# Fitting a nanobody to a DUF2116 zinc-ribbon protein

An exposed helix that mixes greasy and charged side chains poses an awkward problem: a binder has to cover the hydrocarbon without stranding the charges away from water. The site on this DUF2116 family Zn-ribbon domain-containing protein offered such a helix, along with a short strand and nearby loops.

Target sequence: MKNCLECNEKIIGREDKKFCSDGCRNAYNNKINKDSTNLMRNINNKLRKNYRILSDLNPEGKGKISRTKLLSKGFDFEFFTSVLITKTGNTYYFLYDQGYRILEDDYYMLVKKEN

Starting nanobody: QVQLQESGGGLVQPGGSLRLSCAASGSTISLDFMGWYRQAPGKQREPVAISLGESLEFYAEPVKGRFTISRDNAQNKVYLQMNSLKPEDTAVYYCWLLQFFSDDLSWGQGTQVTVSS

Predicted structure:
Amino acid sequence: MKNCLECNEKIIGREDKKFCSDGCRNAYNNKINKDSTNLMRNINNKLRKNYRILSDLNPEGKGKISRTKLLSKGFDFEFFTSVLITKTGNTYYFLYDQGYRILEDDYYMLVKKEN
Amino acid sequence: QVQLQESGGGLVQPGGSLRLSCAASGSTISLDFMGWYRQAPGKQREPVAISLGESLEFYAEPVKGRFTISRDNAQNKVYLQMNSLKPEDTAVYYCWLLQFFSDDLSWGQGTQVTVSS
């Protein structure tokens, strides 16, 4: 027994039936296709995942990790919230207070920003 | 629950300027997305300008170079400076916030911007 995904009424029919009527299917699909915030939610989800990966790997606020290990956790290097370039030319990438600095040979120093 | 309050809308002539303001009440952080959507009569609500954290900004193509988003994290406010306004900018402008950790979405009640001679 399943309930309609749109109106939540009981569905009678095949086990793979998801909607009680064509009208409910169309309304549900229209809502999904027209959600104007989906892009921003997807971006936020990527940023949050990266944040949690860095936070979990760096509980002490200093750490070193390889690019391969970050990628194995699902880290996406295209998603960050800020960049800091120091006077000496070092570049730090941050997700809020969690960040990394690029090192040699595909290694990264994990850092925590005081704010 | 974050609540949003817009101000600064009104009637302006083409080529004019307006500055929208939105105050957020409740606990927010700099990673929360804040910004502006708009909805013209008969059209879907669309993003206009979004602050994506501390240094990243999104602008819809029709407003690039004319609108500037800015953010005051100390006062929990976001602003939209709208310059060189055109009749097609006429819409209800909604303040918008997406919380980073909870993914909770908040909308303001909207403020009318009308660009007409």

Numbering runs sequentially along each chain, without an antibody numbering scheme. All structures and binding effects here were computed, and only experiments could confirm them. Each variant was made from and compared with the parent, meaning the best design up to that point.

## The helical face and its edges

The first variant put glycine in place of the binder's Ser55, which hydrogen-bonded to the backbone of target Thr81, and phenylalanine in place of Leu98, which lay against target Arg41 and Asn44. The pair was expected to lower affinity sharply. No reliable pose emerged, and the parent stayed. A rigid ring may have been hard to fit against the helix.

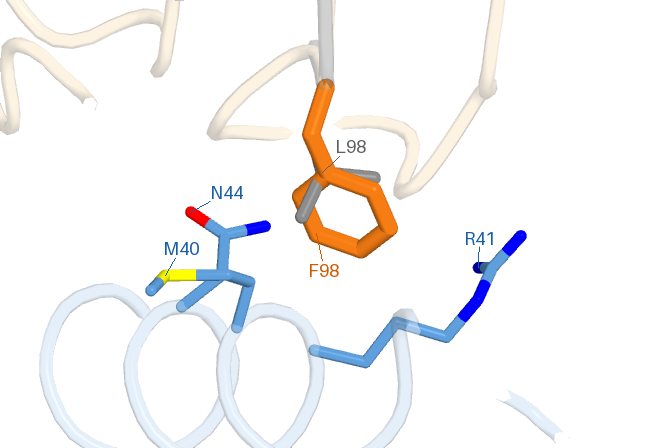
Phenylalanine in place of Leu98, overlaid on the parent's pose near target Met40, Arg41 and Asn44, with the old side chain gray, the new one orange and target residues blue. Here and below, any dashes link polar atoms that lie close in one sampled model; the text follows the consensus of the predictions, so the two can differ.

Next came glutamine in place of Phe33, lysine in place of Glu54, alanine in place of Ser55 and leucine in place of Phe101. In that order, the old residues had covered target Met40, Ile43, Asn44 and Leu47, formed a salt bridge with Lys113, bonded to Thr81 and touched Tyr51. The model indicated a much weaker interface and could not place the binder convincingly. A polar amide on a greasy patch and a reversed charge were both plausible causes.

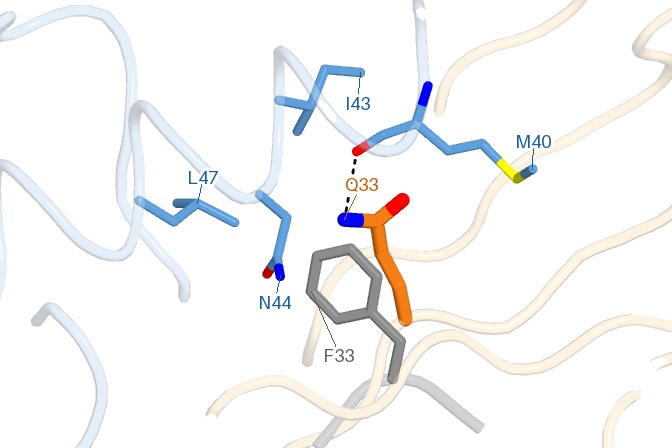
Glutamine in place of Phe33, with target Met40, Ile43, Asn44 and Leu47.

Another variant carried arginine in place of Ser30, methionine in place of Leu56, leucine in place of Phe101 and glutamate in place of Asp103. Ser30 had no lasting contact, while the others met target Thr81, Tyr51 and Arg41 respectively, the last through a salt bridge and a backbone hydrogen bond. The computed verdict was a large loss, with no dependable pose. Glutamate kept the charge, but its extra length may have misplaced it.

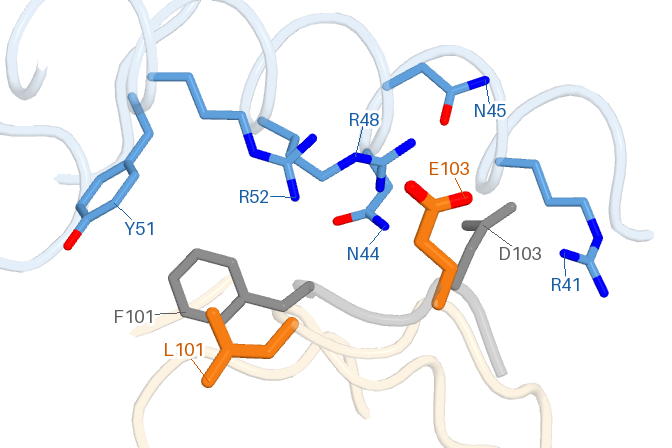
Glutamate in place of Asp103 and leucine in place of Phe101, overlaid on the parent's pose near target Arg41, Arg48 and Tyr51.

Valine in place of Leu52, which grazed target Met40 and Ile43, was paired with tryptophan in place of Leu105, which rested on target Thr37 and Arg41. The binder ended up binding worse in the prediction, and its position was uncertain. The indole was possibly too bulky for that end of the helix.

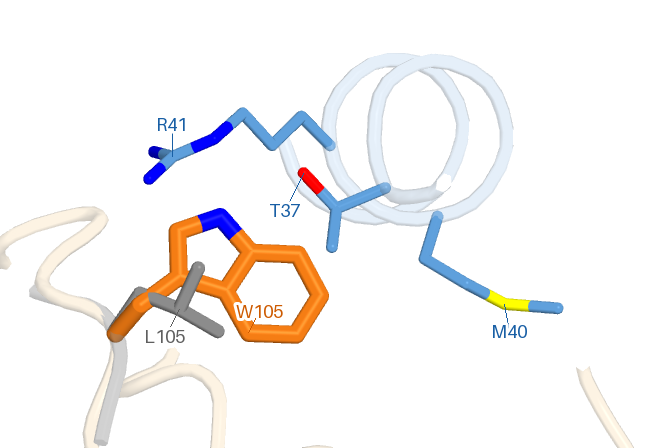
Tryptophan in place of Leu105, overlaid on the parent's pose near target Thr37, Met40 and Arg41.

Phenylalanine in place of Leu31, a neighbor of target Tyr96, came with methionine in place of Leu98, beside target Arg41 and Asn44. After these mutations, predicted affinity was higher, and the variant became the parent. Phe31 touched both target Tyr51 and Tyr96 and made a backbone hydrogen bond to the latter, while Met98 added target Met40 to its contacts. A broader ring and a flexible chain apparently covered more surface, though their shares could not be separated. Elsewhere, binder Trp96 left target Thr37, and Asp103 lost its backbone bond to target Arg41.

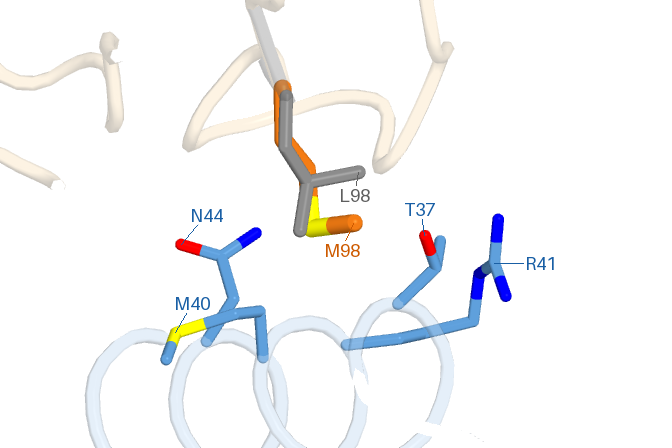
Methionine in place of Leu98, with the old binder overlaid on the new pose near target Thr37, Met40, Arg41 and Asn44.

## CDR2 beside the target's strand

In this parent, Glu54 hydrogen-bonded to target Thr81 and leaned on Tyr96, while Leu56 only brushed target Phe80 and Thr81. It seemed from the model that tyrosine in place of both left affinity far lower. No settled pose appeared, perhaps because the large rings crowded the loop against the strand.

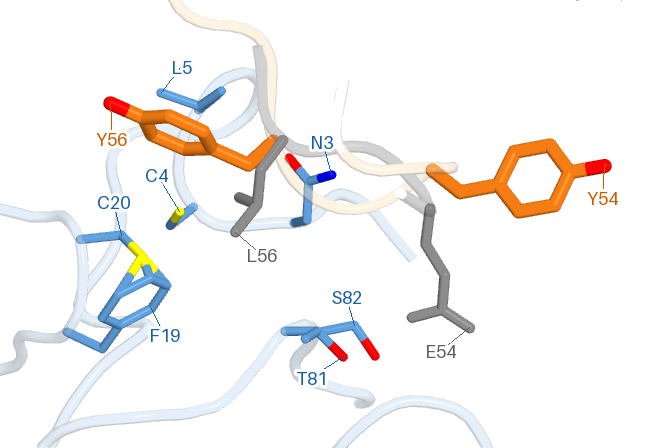
Tyrosines in place of Glu54 and Leu56, overlaid on the parent's pose near target Phe19, Thr81 and Ser82.

Asparagine in place of Leu52, whose backbone now bonded to target Tyr96, accompanied valine in place of Phe58, which had no steady partner. These mutations were expected to lower affinity. Asn52 merely skimmed target Thr81 and Tyr96, and Val58 stayed out of contact, although binder Trp96 regained target Thr37. The missing backbone bond suggested that the loop sat less snugly.

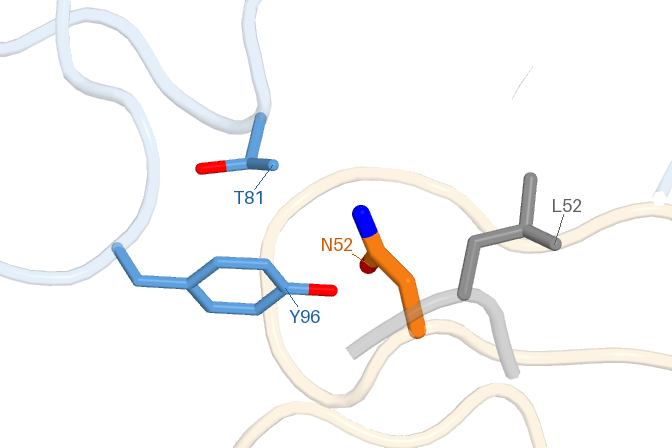
Asparagine in place of Leu52, with the old binder overlaid on the new pose near target Thr81 and Tyr96.

The same loop then received phenylalanine in place of Leu52 and aspartate in place of Gly53, removing the leucine that bonded to target Tyr96 and a glycine that lightly touched it. The model reported a greatly weakened interface without a trustworthy pose. Glycine permits backbone angles that other residues resist, so the loop's shape may have suffered.

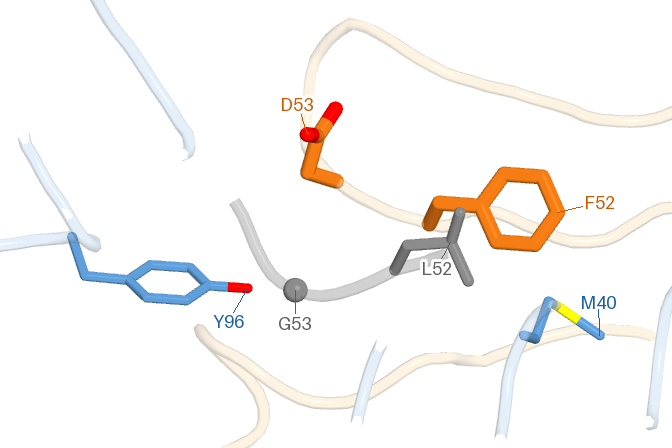
Phenylalanine in place of Leu52 and aspartate in place of Gly53, with target Met40 and Tyr96.

## The aromatic side chains of CDR1 and CDR3

Histidine in place of Phe33, the ring over target Met40, Ile43, Asn44 and Leu47, was combined with tryptophan in place of Phe101, which touched target Tyr51 and bonded through its backbone to target Arg52. The predicted verdict was a heavy loss, with the binding mode unresolved. Both positions stayed aromatic, which hinted that ring size or polarity also mattered.

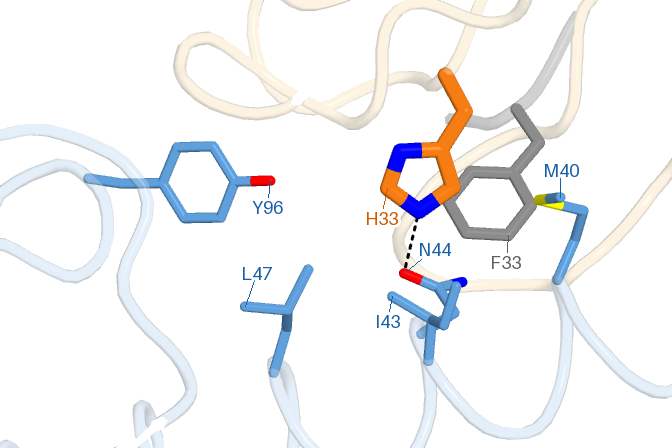
Histidine in place of Phe33, with target Met40, Ile43, Asn44, Leu47 and Tyr96.

Isoleucine in place of Phe31 removed the ring touching target Tyr51 and Tyr96, and tryptophan in place of Ser55 enlarged a residue that grazed target Thr81. This binder was modelled as binding much worse and could not be placed reliably. Lost aromatic packing or crowding at the strand could each have been responsible.

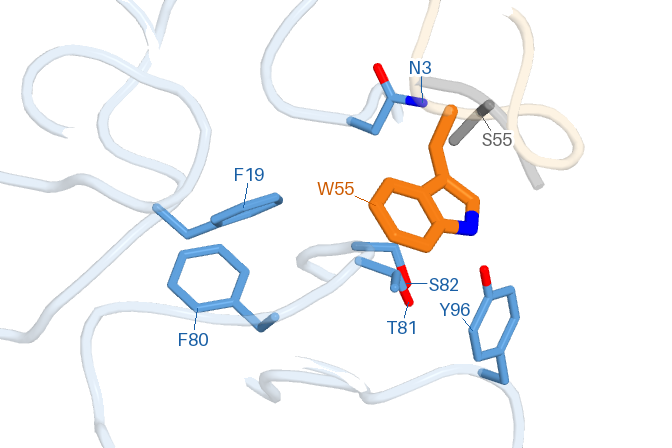
Tryptophan in place of Ser55, overlaid on the parent's pose near target Phe80, Thr81, Ser82 and Tyr96.

The following variant had leucine in place of Phe100 and isoleucine in place of Leu105. Phe100 had nestled among target Leu47, Arg48, Tyr51 and Tyr96, with backbone bonds to Asn44 and Arg48, while Leu105 touched target Thr37. Afterward, computed affinity was far lower and no firm pose remained. Leucine probably could not fill the ring's space.

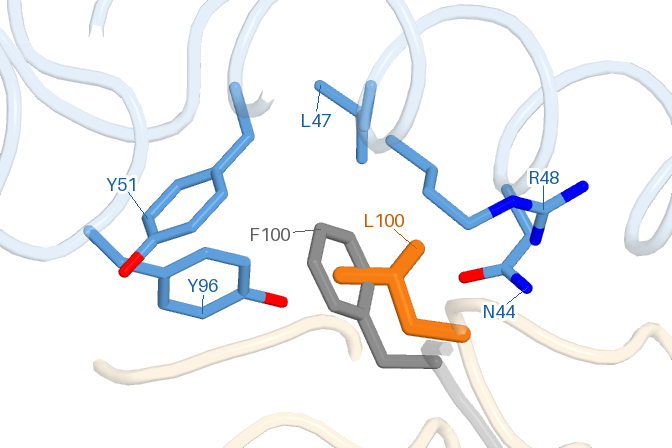
Leucine in place of Phe100, overlaid on the parent's pose near target Asn44, Leu47, Arg48, Tyr51 and Tyr96.

Threonine in place of Ile50, which rested on target Met40, came with tyrosine in place of Phe101, beside target Tyr51 and Arg52. The calculation suggested that this left affinity much lower, with no credible pose. Each mutation introduced a hydroxyl, which can be costly to bury without a partner.

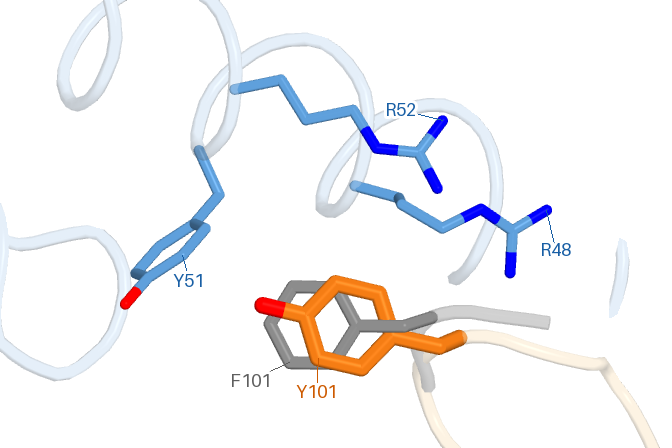
Tyrosine in place of Phe101, with target Arg48, Tyr51 and Arg52.

Methionine in place of Phe33 and tryptophan in place of Phe100 changed both rings flanking target Leu47. They were expected to reduce affinity severely, and the pose was again doubtful. Both replacements were hydrophobic, so shape was the likelier problem.

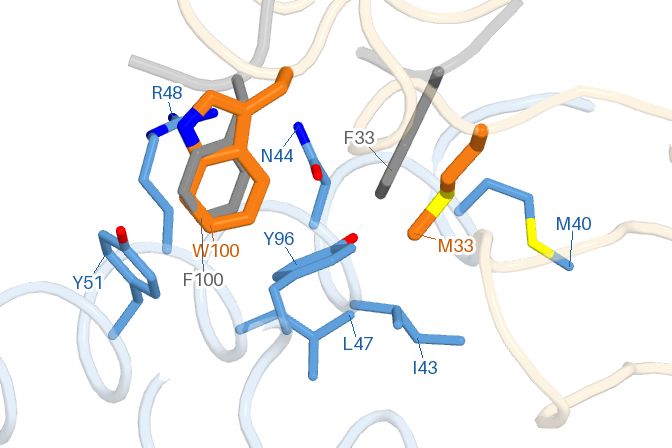
Methionine in place of Phe33 and tryptophan in place of Phe100, with target residues including Ile43, Leu47, Tyr51 and Tyr96.

## The CDR2 turn and the CDR3 loop

Glycine in place of both Glu54 and Ser55 removed side chains near target Thr81, where the glutamate had hydrogen-bonded while also touching target Tyr96. The model indicated a stronger interface, and this variant became the parent. Gly54 only brushed target Thr81, Ser82 and Tyr96, Gly55 had no stable contact, and Phe31 lost its backbone bond to target Tyr96. The contacts did not explain the gain, though the turn may have relaxed. Gly55 had also appeared in the first variant, which cast suspicion on its companion there, Phe98.

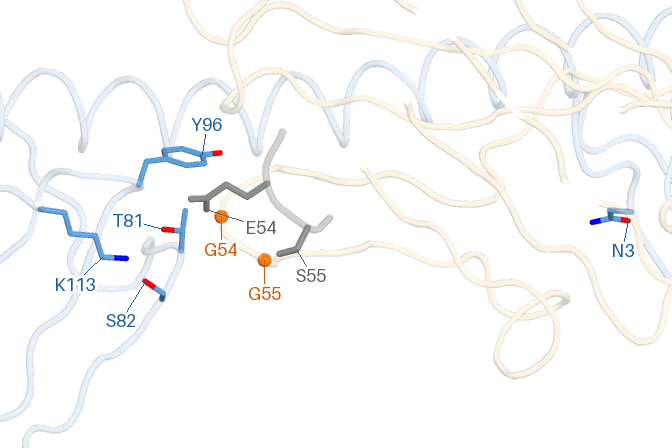
Glycines in place of Glu54 and Ser55, with target residues including Thr81, Ser82, Tyr96 and Lys113.

Then came tyrosine in place of Asp32, proline in place of Leu56, alanine in place of Gln99 and isoleucine in place of Leu105. Asp32 had lacked a steady partner, Leu56 lay on target Thr81, the Gln99 backbone bonded to target Asn44, and Leu105 touched target Thr37. The computed verdict was a gain, and all four were carried forward.

The pose shifted. The Tyr32 backbone bonded to target Tyr96, Pro56 met target Phe80, Ala99 scarcely touched target Asn44, and Ile105 spanned target Thr37, Met40 and Arg41. Phe31 reached target Asp97, while framework Tyr37 and Pro47 picked up target Met40 and Leu39. Phe33 and Ile50 left target Met40, and Leu52 lost its backbone bond. The benefit may have come from this overall reseating, and no single mutation could be credited.

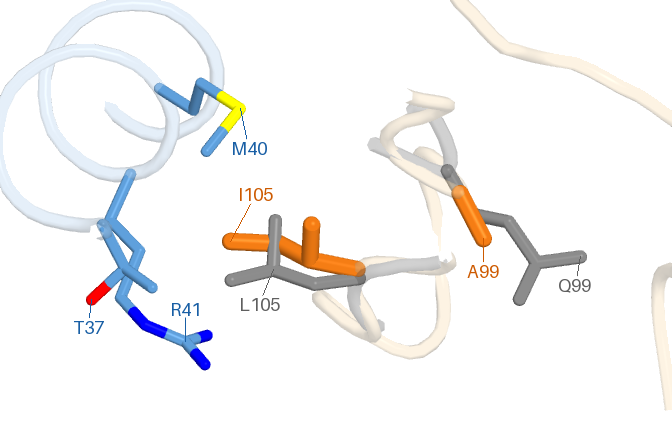
Isoleucine in place of Leu105 and alanine in place of Gln99, with the old binder overlaid on the new pose near target Thr37, Met40 and Arg41.

The next variant put asparagine in place of Gly55, phenylalanine in place of Pro56, threonine in place of Met98 and glutamate in place of Phe100. Gly55 had shared a backbone hydrogen bond with target Thr81, Pro56 touched target Phe80, and Met98 and Phe100 lined the target helix from Met40 to Tyr51. Predicted binding ended up far worse, without a convincing pose. Putting a charge into the largely hydrophobic seat of Phe100 was one likely cost.

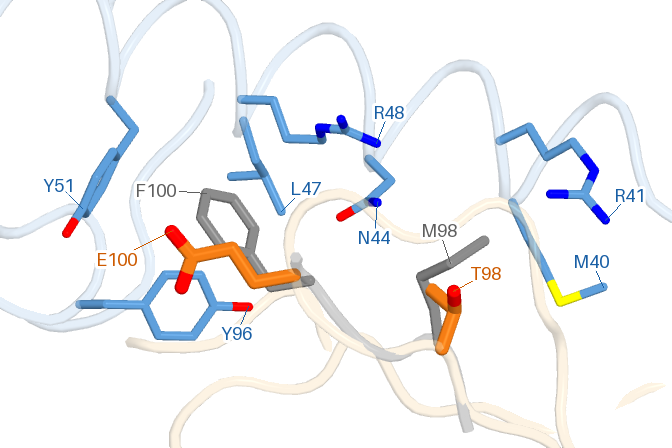
Glutamate in place of Phe100 and threonine in place of Met98, overlaid on the parent's pose near target Met40, Asn44, Leu47 and Tyr51.

## The target's tyrosines and arginines

Leucine went in place of both Phe31, which touched target Tyr51, Tyr96 and Asp97, and Phe33, which covered target Ile43, Asn44 and Leu47. Modelled affinity was lower afterward. Leu33 kept those partners, but Leu31 only grazed target Tyr96, suggesting that reach mattered at position 31. Tyr32 lost its backbone bond, and Asp103 and Ile105 lost their respective salt bridge and packing with target Arg41. New backbone bonds from Ala99 and Ser102 to target Asn44, and Phe58 contact with target Ile43, apparently did not compensate.

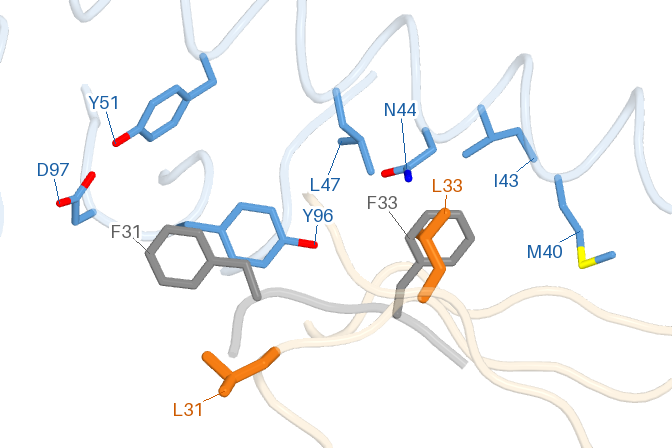
Leucines in place of Phe31 and Phe33, with target residues including Ile43, Leu47, Tyr51, Tyr96 and Asp97.

Serine went in place of both Tyr32, whose backbone bonded to target Tyr96, and Asp103, which formed salt bridges with target Arg41 and Arg48 and a hydrogen bond with Asn44. The prediction suggested that this left affinity far lower. Both serines barely reached the target, although Phe33 recovered target Met40. Leaving the arginines without their carboxylate was a plausible cause, but position 32 may have contributed.

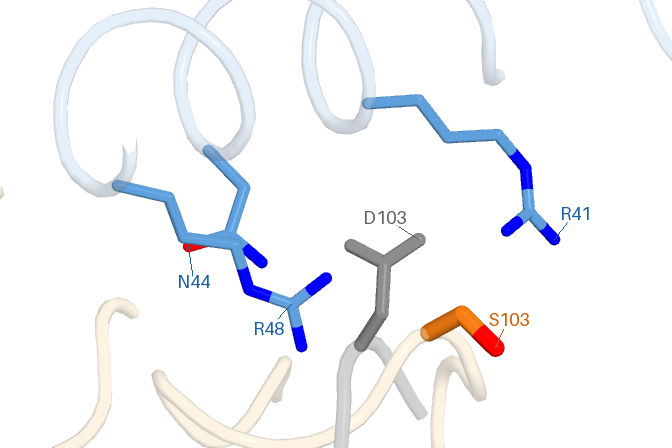
Serine in place of Asp103, with target Arg41, Asn44 and Arg48.

Histidine in place of Phe31, tyrosine in place of Phe58, glutamine in place of Phe101 and tyrosine in place of Asp103 were also tried together. The old residues had engaged, respectively, the target's Tyr51, Tyr96 and Asp97, its Phe79, its Tyr51 and its arginine pair. The set was expected to lower affinity greatly, and gave no reliable pose. It plausibly sacrificed both hydrophobic packing and charge pairing.

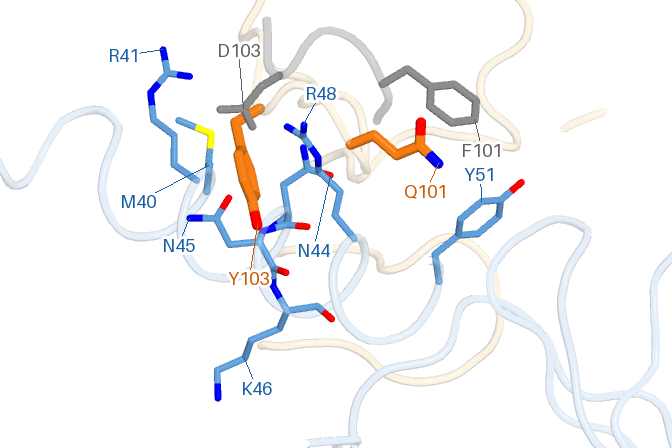
Tyrosine in place of Asp103 and glutamine in place of Phe101, overlaid on the parent's pose near target Arg41, Asn44, Arg48 and Tyr51.

## What this target wants

The best design was the last parent, carrying Phe31, Tyr32, Gly54, Gly55, Pro56, Met98, Ala99 and Ile105. It was predicted to bind far better than the starting nanobody, with a confidently modelled interface.

Final nanobody: QVQLQESGGGLVQPGGSLRLSCAASGSTISFYFMGWYRQAPGKQREPVAISLGGGPEFYAEPVKGRFTISRDNAQNKVYLQMNSLKPEDTAVYYCWLMAFFSDDISWGQGTQVTVSS

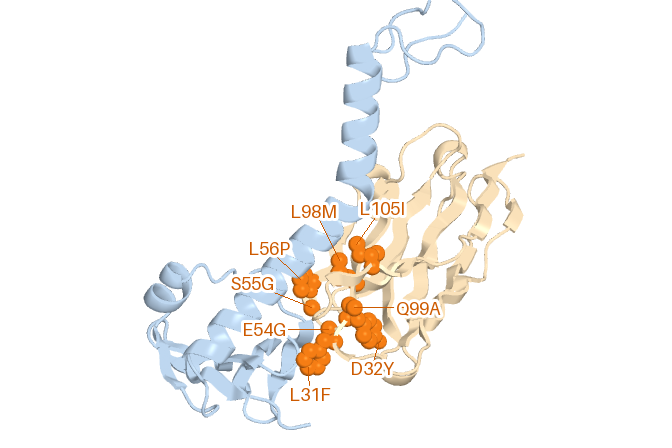
The final complex, with the target pale blue, the binder pale orange and side chains that differ from the start shown as orange spheres.

Because mutations always came in groups, preferences at single positions remained inferences. The predictions favored phenylalanine at binder positions 31, 33, 100 and 101, together covering target Ile43, Leu47, Tyr51 and Tyr96. They favored flexible methionine at 98 and isoleucine at 105 over target Met40 and Arg41, and aspartate at 103 to pair with target Arg41 and Arg48. In CDR2 they favored hydrophobic Ile50 and Leu52 against the helix, glycines at 54 and 55 whose backbones bonded to target Thr81, and proline at 56 against target Phe80.

The changes to avoid, by the same predictions, were bulky rings in the CDR2 turn or at positions 98 and 105, polar or differently shaped substitutes for the four phenylalanines, and replacement of the aspartate facing the arginines.